Q: What is the target, and where does the antibody sit on it?

A: It is a DUF2783 domain-containing protein from Rhizobiaceae, possibly just one domain of it. The site spans a helical surface and the chain's N-terminal stretch. Every structure and binding effect here comes from computation, not from experiment.

Q: The target reads: MPTQMVRNPVNPEQLSLLQQVFDQACAEHEIDKASPDAEALALILVNSLQKGSDDKEKLAALAEALAKSR

The starting antibody Fv reads: VH: EVQLVESGGGLVQPGRSLRLSCTASGFTFKYFSMSWVRQAPGKGLEWVAEILNILNDYHTEYAESVKGRFTISRDDSKSIVYLQMNSLRTEDTALYYCTRERIDPRRLSPRLPLFMGVWGKGTTVTVSS VL: DIQMTQSPSSVSASVGDRVTITCRASQSVSNYVNWYQQKPGKAPKLLIYAASNLESGVPSRFSGSGSGTDFTLTISSLQPEDFASYFCQQDYSNTWTFGGGTKVEME

The predicted pose of the binder on its target:
Amino acid sequence: MPTQMVRNPVNPEQLSLLQQVFDQACAEHEIDKASPDAEALALILVNSLQKGSDDKEKLAALAEALAKSR
Amino acid sequence: EVQLVESGGGLVQPGRSLRLSCTASGFTFKYFSMSWVRQAPGKGLEWVAEILNILNDYHTEYAESVKGRFTISRDDSKSIVYLQMNSLRTEDTALYYCTRERIDPRRLSPRLPLFMGVWGKGTTVTVSS
Amino acid sequence: DIQMTQSPSSVSASVGDRVTITCRASQSVSNYVNWYQQKPGKAPKLLIYAASNLESGVPSRFSGSGSGTDFTLTISSLQPEDFASYFCQQDYSNTWTFGGGTKVEME
């Protein structure tokens, strides 16, 4: 049996949502997009989308939590 | 000052065990997938194992050559990833690198590439009679 | 596992030469190929990710191309610091694999 893919591709709507949430969080919390914090934020959002979560409010809450924990 | 520092290498006889550690600093460890990559003397690179973050339930993957013998694990509270190596063979002799995934958030795509962008200096494991 | 067949295994070249290294995957990996440089006694260093994107700080003489099964790394004008080994790696599947490596050495 083939190994199950854990990192499923995101579709165009999910990618657009990811970008929107990411950009808003970086702007709101003054996160430099070249920083390790931006990298961690992107990973959290991608991981959530890959697991099938496309709830904008939940994604925004994850971004907020990361931004505040820095 | 992202850093990965490996330890625990040494000389052991075939059939014995070793546990490698990799201590991470300079980033929020719990959100990153971590891997081990090895390089036998004078040879190329071989990916060994990966452990994903808590959002992916710490899912693990192993190279076929080490399945059943090696176990990757992590302790997010200490920012450490481990490689438990059991039933060691002479062909496991290598320099073992700890690596961290990277992502470029400026180039988002339908399947974000995850590459080994941060590497430690490695720890040497020698399996010899 | 996805096999990554890298060629040539070595190349002798002079400063200023164009060097091309190829990598073929045993099945489509889309653009999920990365390229690493390794100098003797040092850890590998990422050069290119997602087939064609330069990692920060990598000189523009390095370029990558390809998708599907066939990928290339090109050094447009070889510099003294570029004599090293180069490895491709796929991250399309959950079990990552490297090519066998290409040693670029002084002629």

How do they meet?

A: Binder residues carry HC or LC for heavy or light chain, numbered sequentially along each; unprefixed residues are the target's. HC Arg100 and HC Arg102 form salt bridges with Glu39, as HC Glu50 and HC Glu101 do with Arg7. Nonpolar side chains from the heavy-chain loops cover helix residues such as Leu43, Ile44 and Val46. This is the first working design.

Q: What does HC N53D + HC L114F do?

A: The variant is about as likely to bind, by the model, so neither swap is kept. In CDR-H2, HC Asn53 grazes Asn47, while the aspartate grazes Arg7 without forming a salt bridge. In CDR-H3, HC Phe114 lies against Arg7 just as the leucine does.

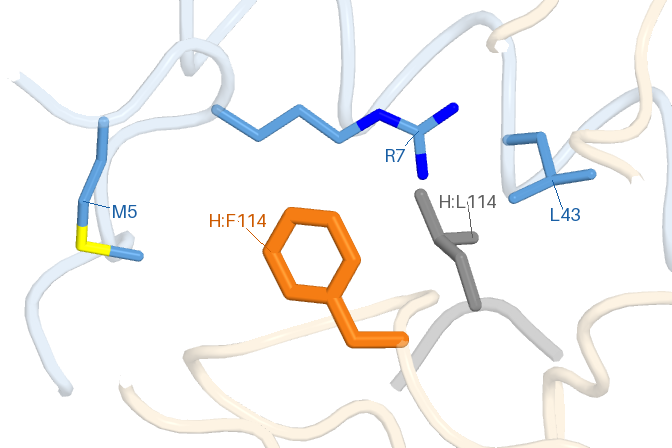
HC L114F beside Met5, Arg7 and Leu43, with the old side chain gray, the new one orange and target residues blue. In every panel, a dashed line is a polar contact in that particular model; the description keeps to bonds found in a majority of the models.

Q: And HC L114A?

A: Predicted binding is essentially unchanged, and the leucine stays. Even alanine reaches Arg7, which suggests that nonpolar bulk alone matters little here.

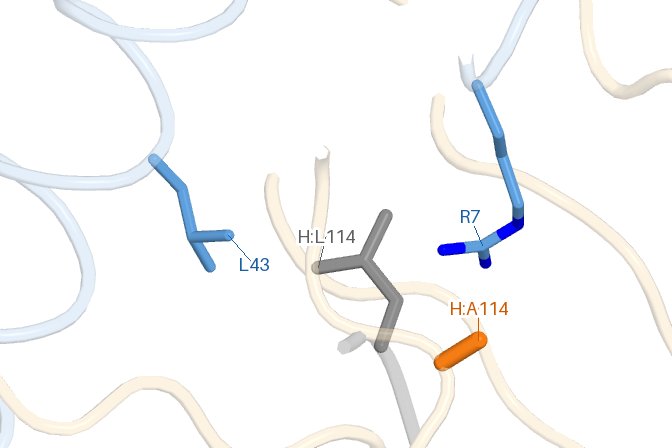
HC L114A with target Arg7 and Leu43.

Q: What about HC Y31R + HC D57S?

A: By the model, this variant is less likely to bind, and it is dropped. HC Tyr31 in CDR-H1 rests on Ile44 and Leu66, while HC Asp57 in CDR-H2 only brushes Lys51. The variant cannot be placed reliably, so its contacts are unknown. A charged arginine may suit that nonpolar patch poorly, but the two swaps are not separated.

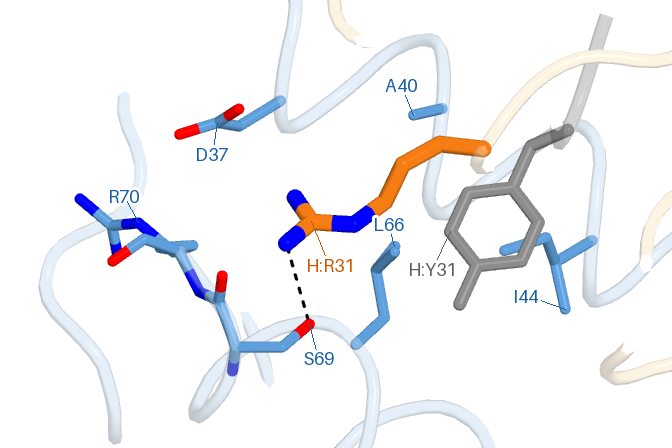
HC Y31R with nearby target residues, including Ala40, Ile44 and Leu66.

Q: How does HC I103V fare?

A: It comes out about level in the prediction and is not adopted. Valine keeps this CDR-H3 position's backbone hydrogen bond to Glu39 and its contact with Leu43, but no longer reaches Ala42. Elsewhere, HC Leu108 gains Phe22 and HC Glu101 loses its salt bridge to Arg7.

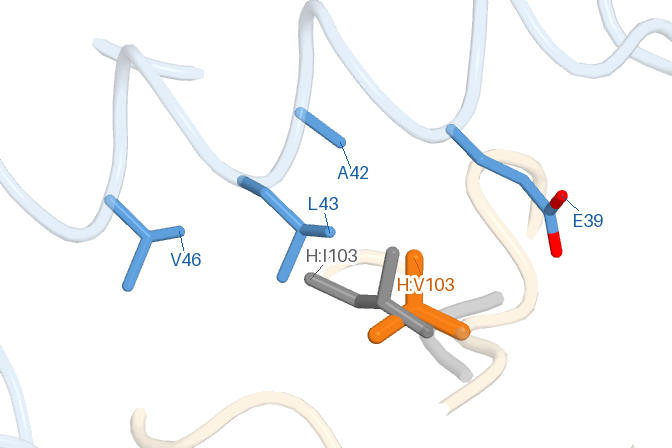
HC I103V with target Glu39, Ala42, Leu43 and Val46.

Q: What happens with HC L114Y?

A: Binding becomes more likely, by the model, and this is the new working design. Tyrosine still lies against Arg7 and adds a hydrogen bond to Gln50. Since alanine and phenylalanine bring no gain, the latter in a paired swap, the hydroxyl is the probable reason.

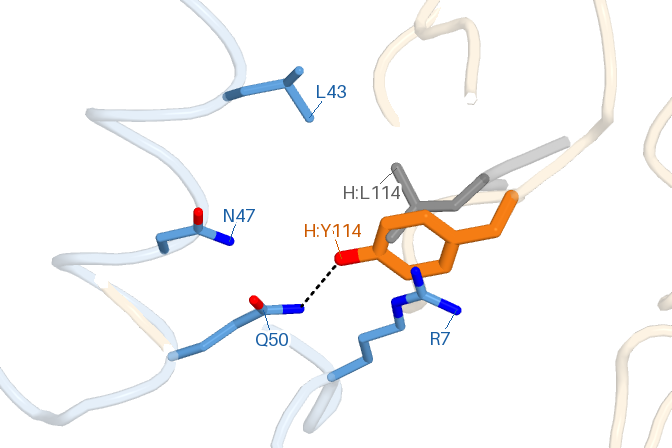
HC L114Y with target Arg7, Leu43, Asn47 and Gln50.

Q: And HC L108V + HC R111Y, both in CDR-H3?

A: The model finds the pair less likely to bind, so it is set aside. HC Leu108 contacts Leu18, whereas valine meets Gln19. HC Arg111 rests on Pro9, but tyrosine finds no lasting partner, and LC Asn94 loses its hydrogen bond to the Thr3 backbone. From this variant alone, either swap could be responsible.

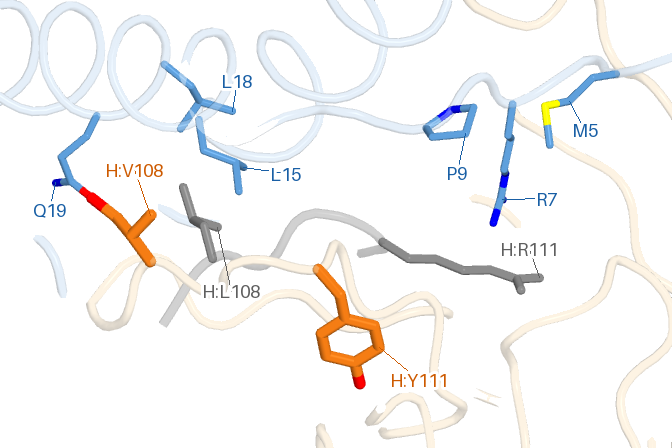
HC L108V + HC R111Y with target residues including Arg7, Pro9, Leu18 and Gln19.

Q: What does HC R102I do?

A: It lowers the predicted likelihood of binding, and the arginine stays. Isoleucine cannot make this CDR-H3 position's salt bridge and only skims Glu39. The hydrogen bonds from HC Ser33 to Arg7 and HC Pro110 to Val10 also go, so the charge pair may help seat the wider interface.

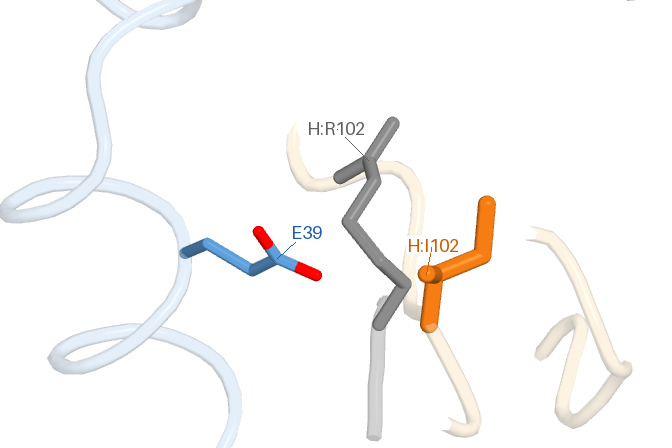
HC R102I with target Glu39.

Q: How about HC D57E + LC N94Y?

A: The model sees no real difference, and the working design stands. HC Glu57 gives up the aspartate's faint touch on Lys51. In CDR-L3, LC Tyr94 leans on Thr3 where the asparagine hydrogen-bonds to its backbone, perhaps an even trade.

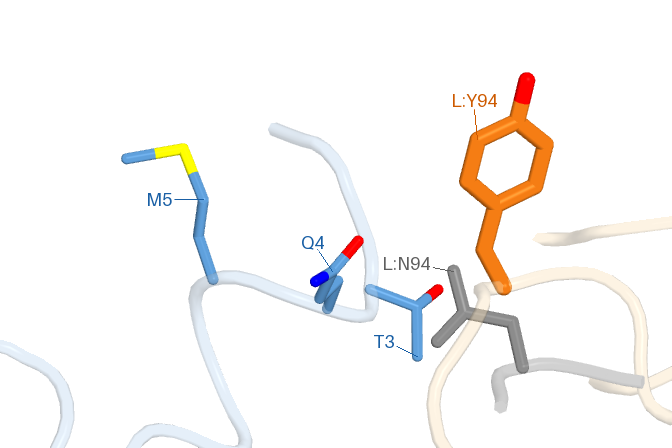
LC N94Y with target Thr3, Gln4 and Met5.

Q: What comes of HC P113Q + LC V33L?

A: This variant is more likely to bind, by the model, and both swaps carry forward. Neither position, in CDR-H3 and CDR-L1 respectively, holds a consistent target contact before or after. HC Phe27 and HC Phe32 gain Pro36, while the hydrogen bonds from HC Ser33 to Arg7 and HC Asn53 to Asn47 disappear, and HC Glu101 leaves Leu43. The loops may settle differently, but the contacts do not explain the gain.

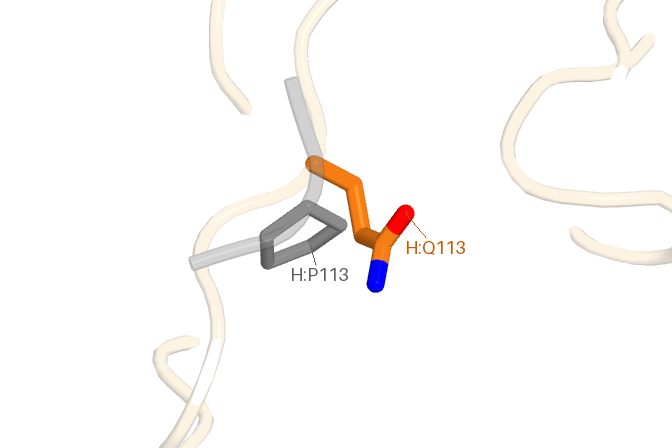
HC P113Q, with no target residue near enough to draw.

Q: And LC N94D?

A: The modelled chance of binding rises, and the swap joins the working design. Asparagine hydrogen-bonds to the backbone of Thr3; aspartate bonds to the backbones of both Met1 and Thr3 and also rests against Met1. Its negative charge, which asparagine and tyrosine lack, plausibly suits the backbone NH groups and positive amino terminus there.

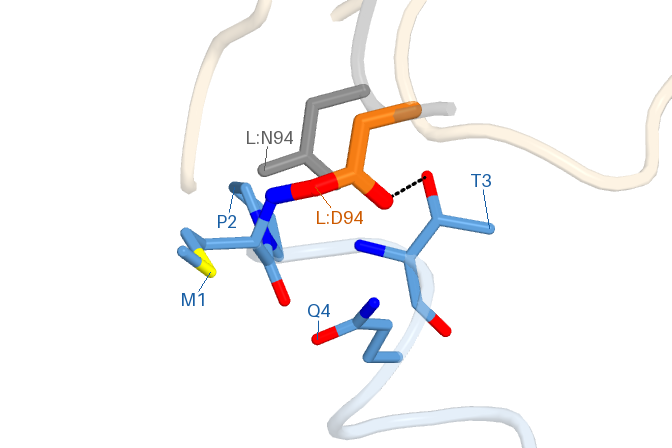
LC N94D with target Met1, Pro2, Thr3 and Gln4.

Q: What about HC E101Y + HC S109G, in CDR-H3?

A: Together they make binding more likely in the model, and both are kept. HC Glu101 has no stable partner by now, whereas tyrosine meets Met1, and aromatic rings generally pair well with methionine. HC Ser109 grazes Leu15, and glycine grazes both Val10 and Leu15. Other contacts rearrange: HC Leu52 moves from Pro2 to Met1, HC Leu108 moves from Phe22 to Ala42, and HC Leu112 gains Leu43. Neither swap can take the credit alone.

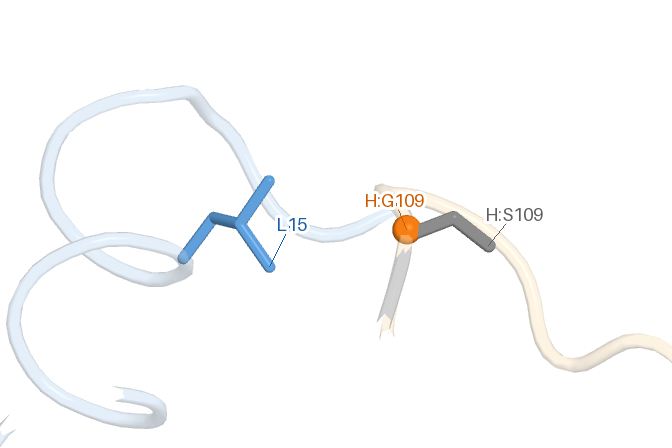
HC S109G with target Leu15.

Q: How does HC G109H + HC P110G turn out?

A: It is far less likely to bind, by the model, and is discarded. Histidine only brushes Leu15, Ser16 and Gln19, while HC Gly110 loses the proline's backbone-to-backbone hydrogen bond with Val10. Proline's rigidity may hold the loop in position for that bond, and histidine may crowd the helix, but their shares are unknown.

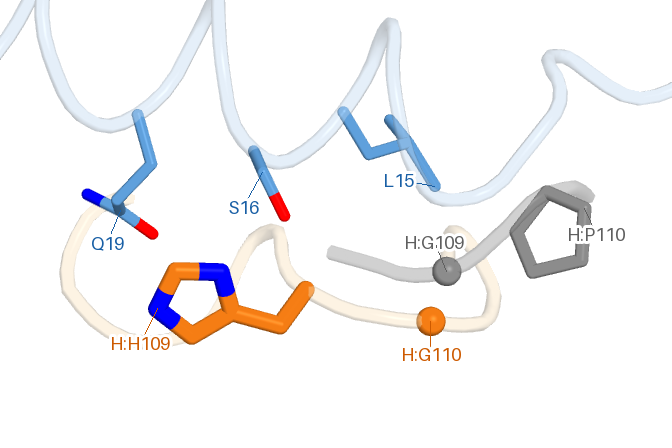
HC G109H + HC P110G with target Leu15, Ser16 and Gln19, the old binder overlaid on the new pose.

Q: And HC G109F by itself?

A: Binding is predicted to be less likely, so glycine remains. Phenylalanine lies against Pro12, Leu15 and Ser16, but the pose shifts. Although some contacts form elsewhere, HC Tyr31 loses Leu66, HC Leu55 loses Leu43 and HC His59 loses Pro2. A large side chain here seems to win local contact by displacing the binder.

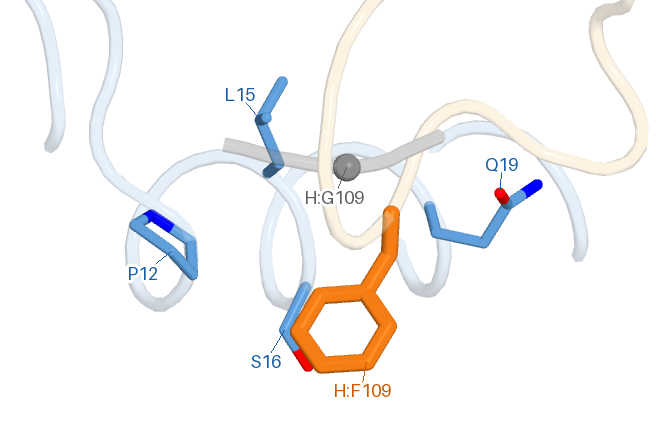
HC G109F with target Pro12, Leu15, Ser16 and Gln19, the old binder overlaid on the new pose.

Q: What does HC L108V do alone?

A: It leaves the predicted chance of binding about the same and is not kept. Valine holds on to Leu18 but loses Ala42. That points to HC R111Y as the costly half of the earlier pair, though the working design has since changed.

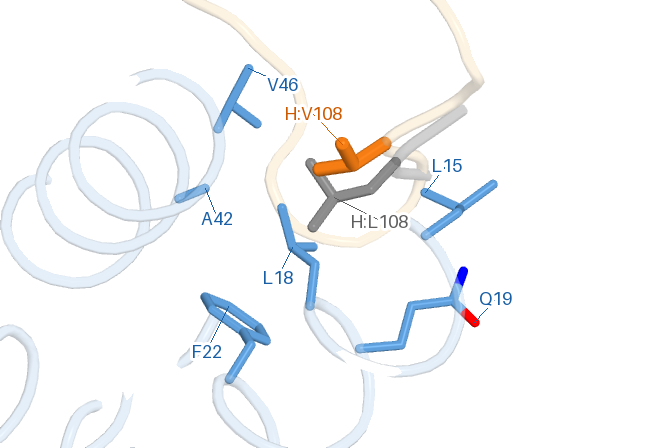
HC L108V with target residues including Leu18, Phe22 and Ala42.

Q: What about LC D91S?

A: By the model, binding is about as likely as before, and the aspartate stays. In CDR-L3 it makes a salt bridge and a backbone hydrogen bond with Arg7, which serine scarcely reaches. The contacts leave it unclear why that loss costs so little.

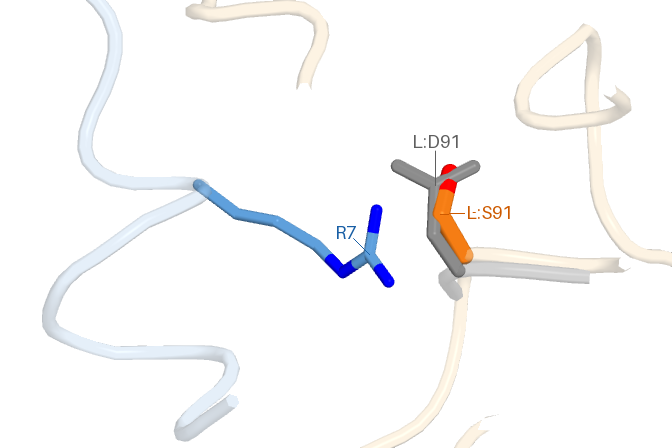
LC D91S with target Arg7.

Q: And HC E50L + LC W96I?

A: The prediction hardly moves, so neither is adopted. HC Glu50 in CDR-H2 touches Met1 and hydrogen-bonds to its backbone, while leucine sits against Pro2. In CDR-L3, isoleucine keeps only a trace of the tryptophan's contact with Met1, and LC Asp94 loses its backbone bond to Met1. New contacts from HC Leu52 to Pro2 and Met5, and from HC Phe32 to Leu43, may compensate.

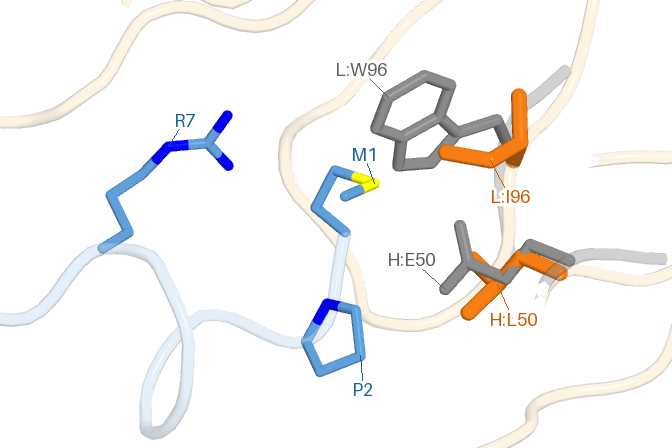
HC E50L + LC W96I with target Met1, Pro2 and Arg7.

Q: Which design is best overall?

A: The one carrying HC E101Y + HC S109G + HC P113Q + HC L114Y + LC V33L + LC N94D. By the model, it is far more likely to bind than the starting design, and its interface is predicted with confidence.

Its sequence is: VH: EVQLVESGGGLVQPGRSLRLSCTASGFTFKYFSMSWVRQAPGKGLEWVAEILNILNDYHTEYAESVKGRFTISRDDSKSIVYLQMNSLRTEDTALYYCTRYRIDPRRLGPRLQYFMGVWGKGTTVTVSS VL: DIQMTQSPSSVSASVGDRVTITCRASQSVSNYLNWYQQKPGKAPKLLIYAASNLESGVPSRFSGSGSGTDFTLTISSLQPEDFASYFCQQDYSDTWTFGGGTKVEME

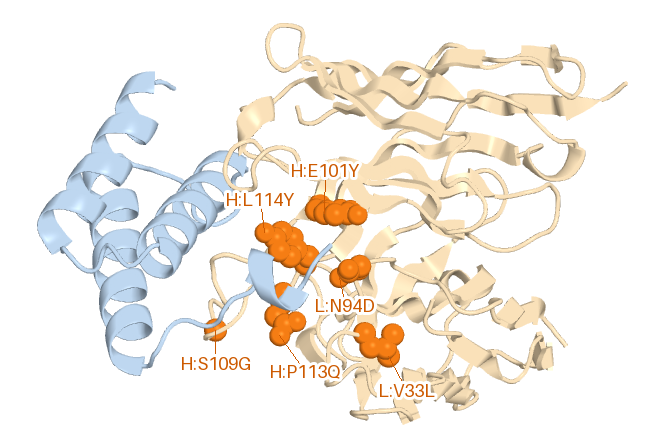
The whole final complex, with the target pale blue, the binder pale orange and side chains that differ from the start as orange spheres.

Q: So what does this target want from a binder?

A: On the helices, the predictions favor positive charge facing Glu39, from HC Arg100 and HC Arg102. Around it they favor nonpolar cover: HC Tyr31, HC Phe32, HC Leu55, HC Ile103 and HC Leu112 span the surface from Pro36 to Val46. Valine is tolerated at HC 103 and HC 108.

At the N-terminal stretch, they favor aspartate at LC 94 and tyrosine at HC 114, each supported by a single swap. That tyrosine ends up against Met1, Arg7 and Leu43, without its earlier bond to Gln50. HC Tyr101 with HC Gly109, and HC Gln113 with LC Leu33, are supported only as pairs. Individual salt bridges to Arg7 appear more dispensable than the one from HC Arg102 to Glu39.

The predictions argue against a nonpolar residue at HC 102 and a bulky one at HC 109. On the less certain evidence of paired swaps, they also favor leaving HC Tyr31, HC Pro110 and HC Arg111 in place.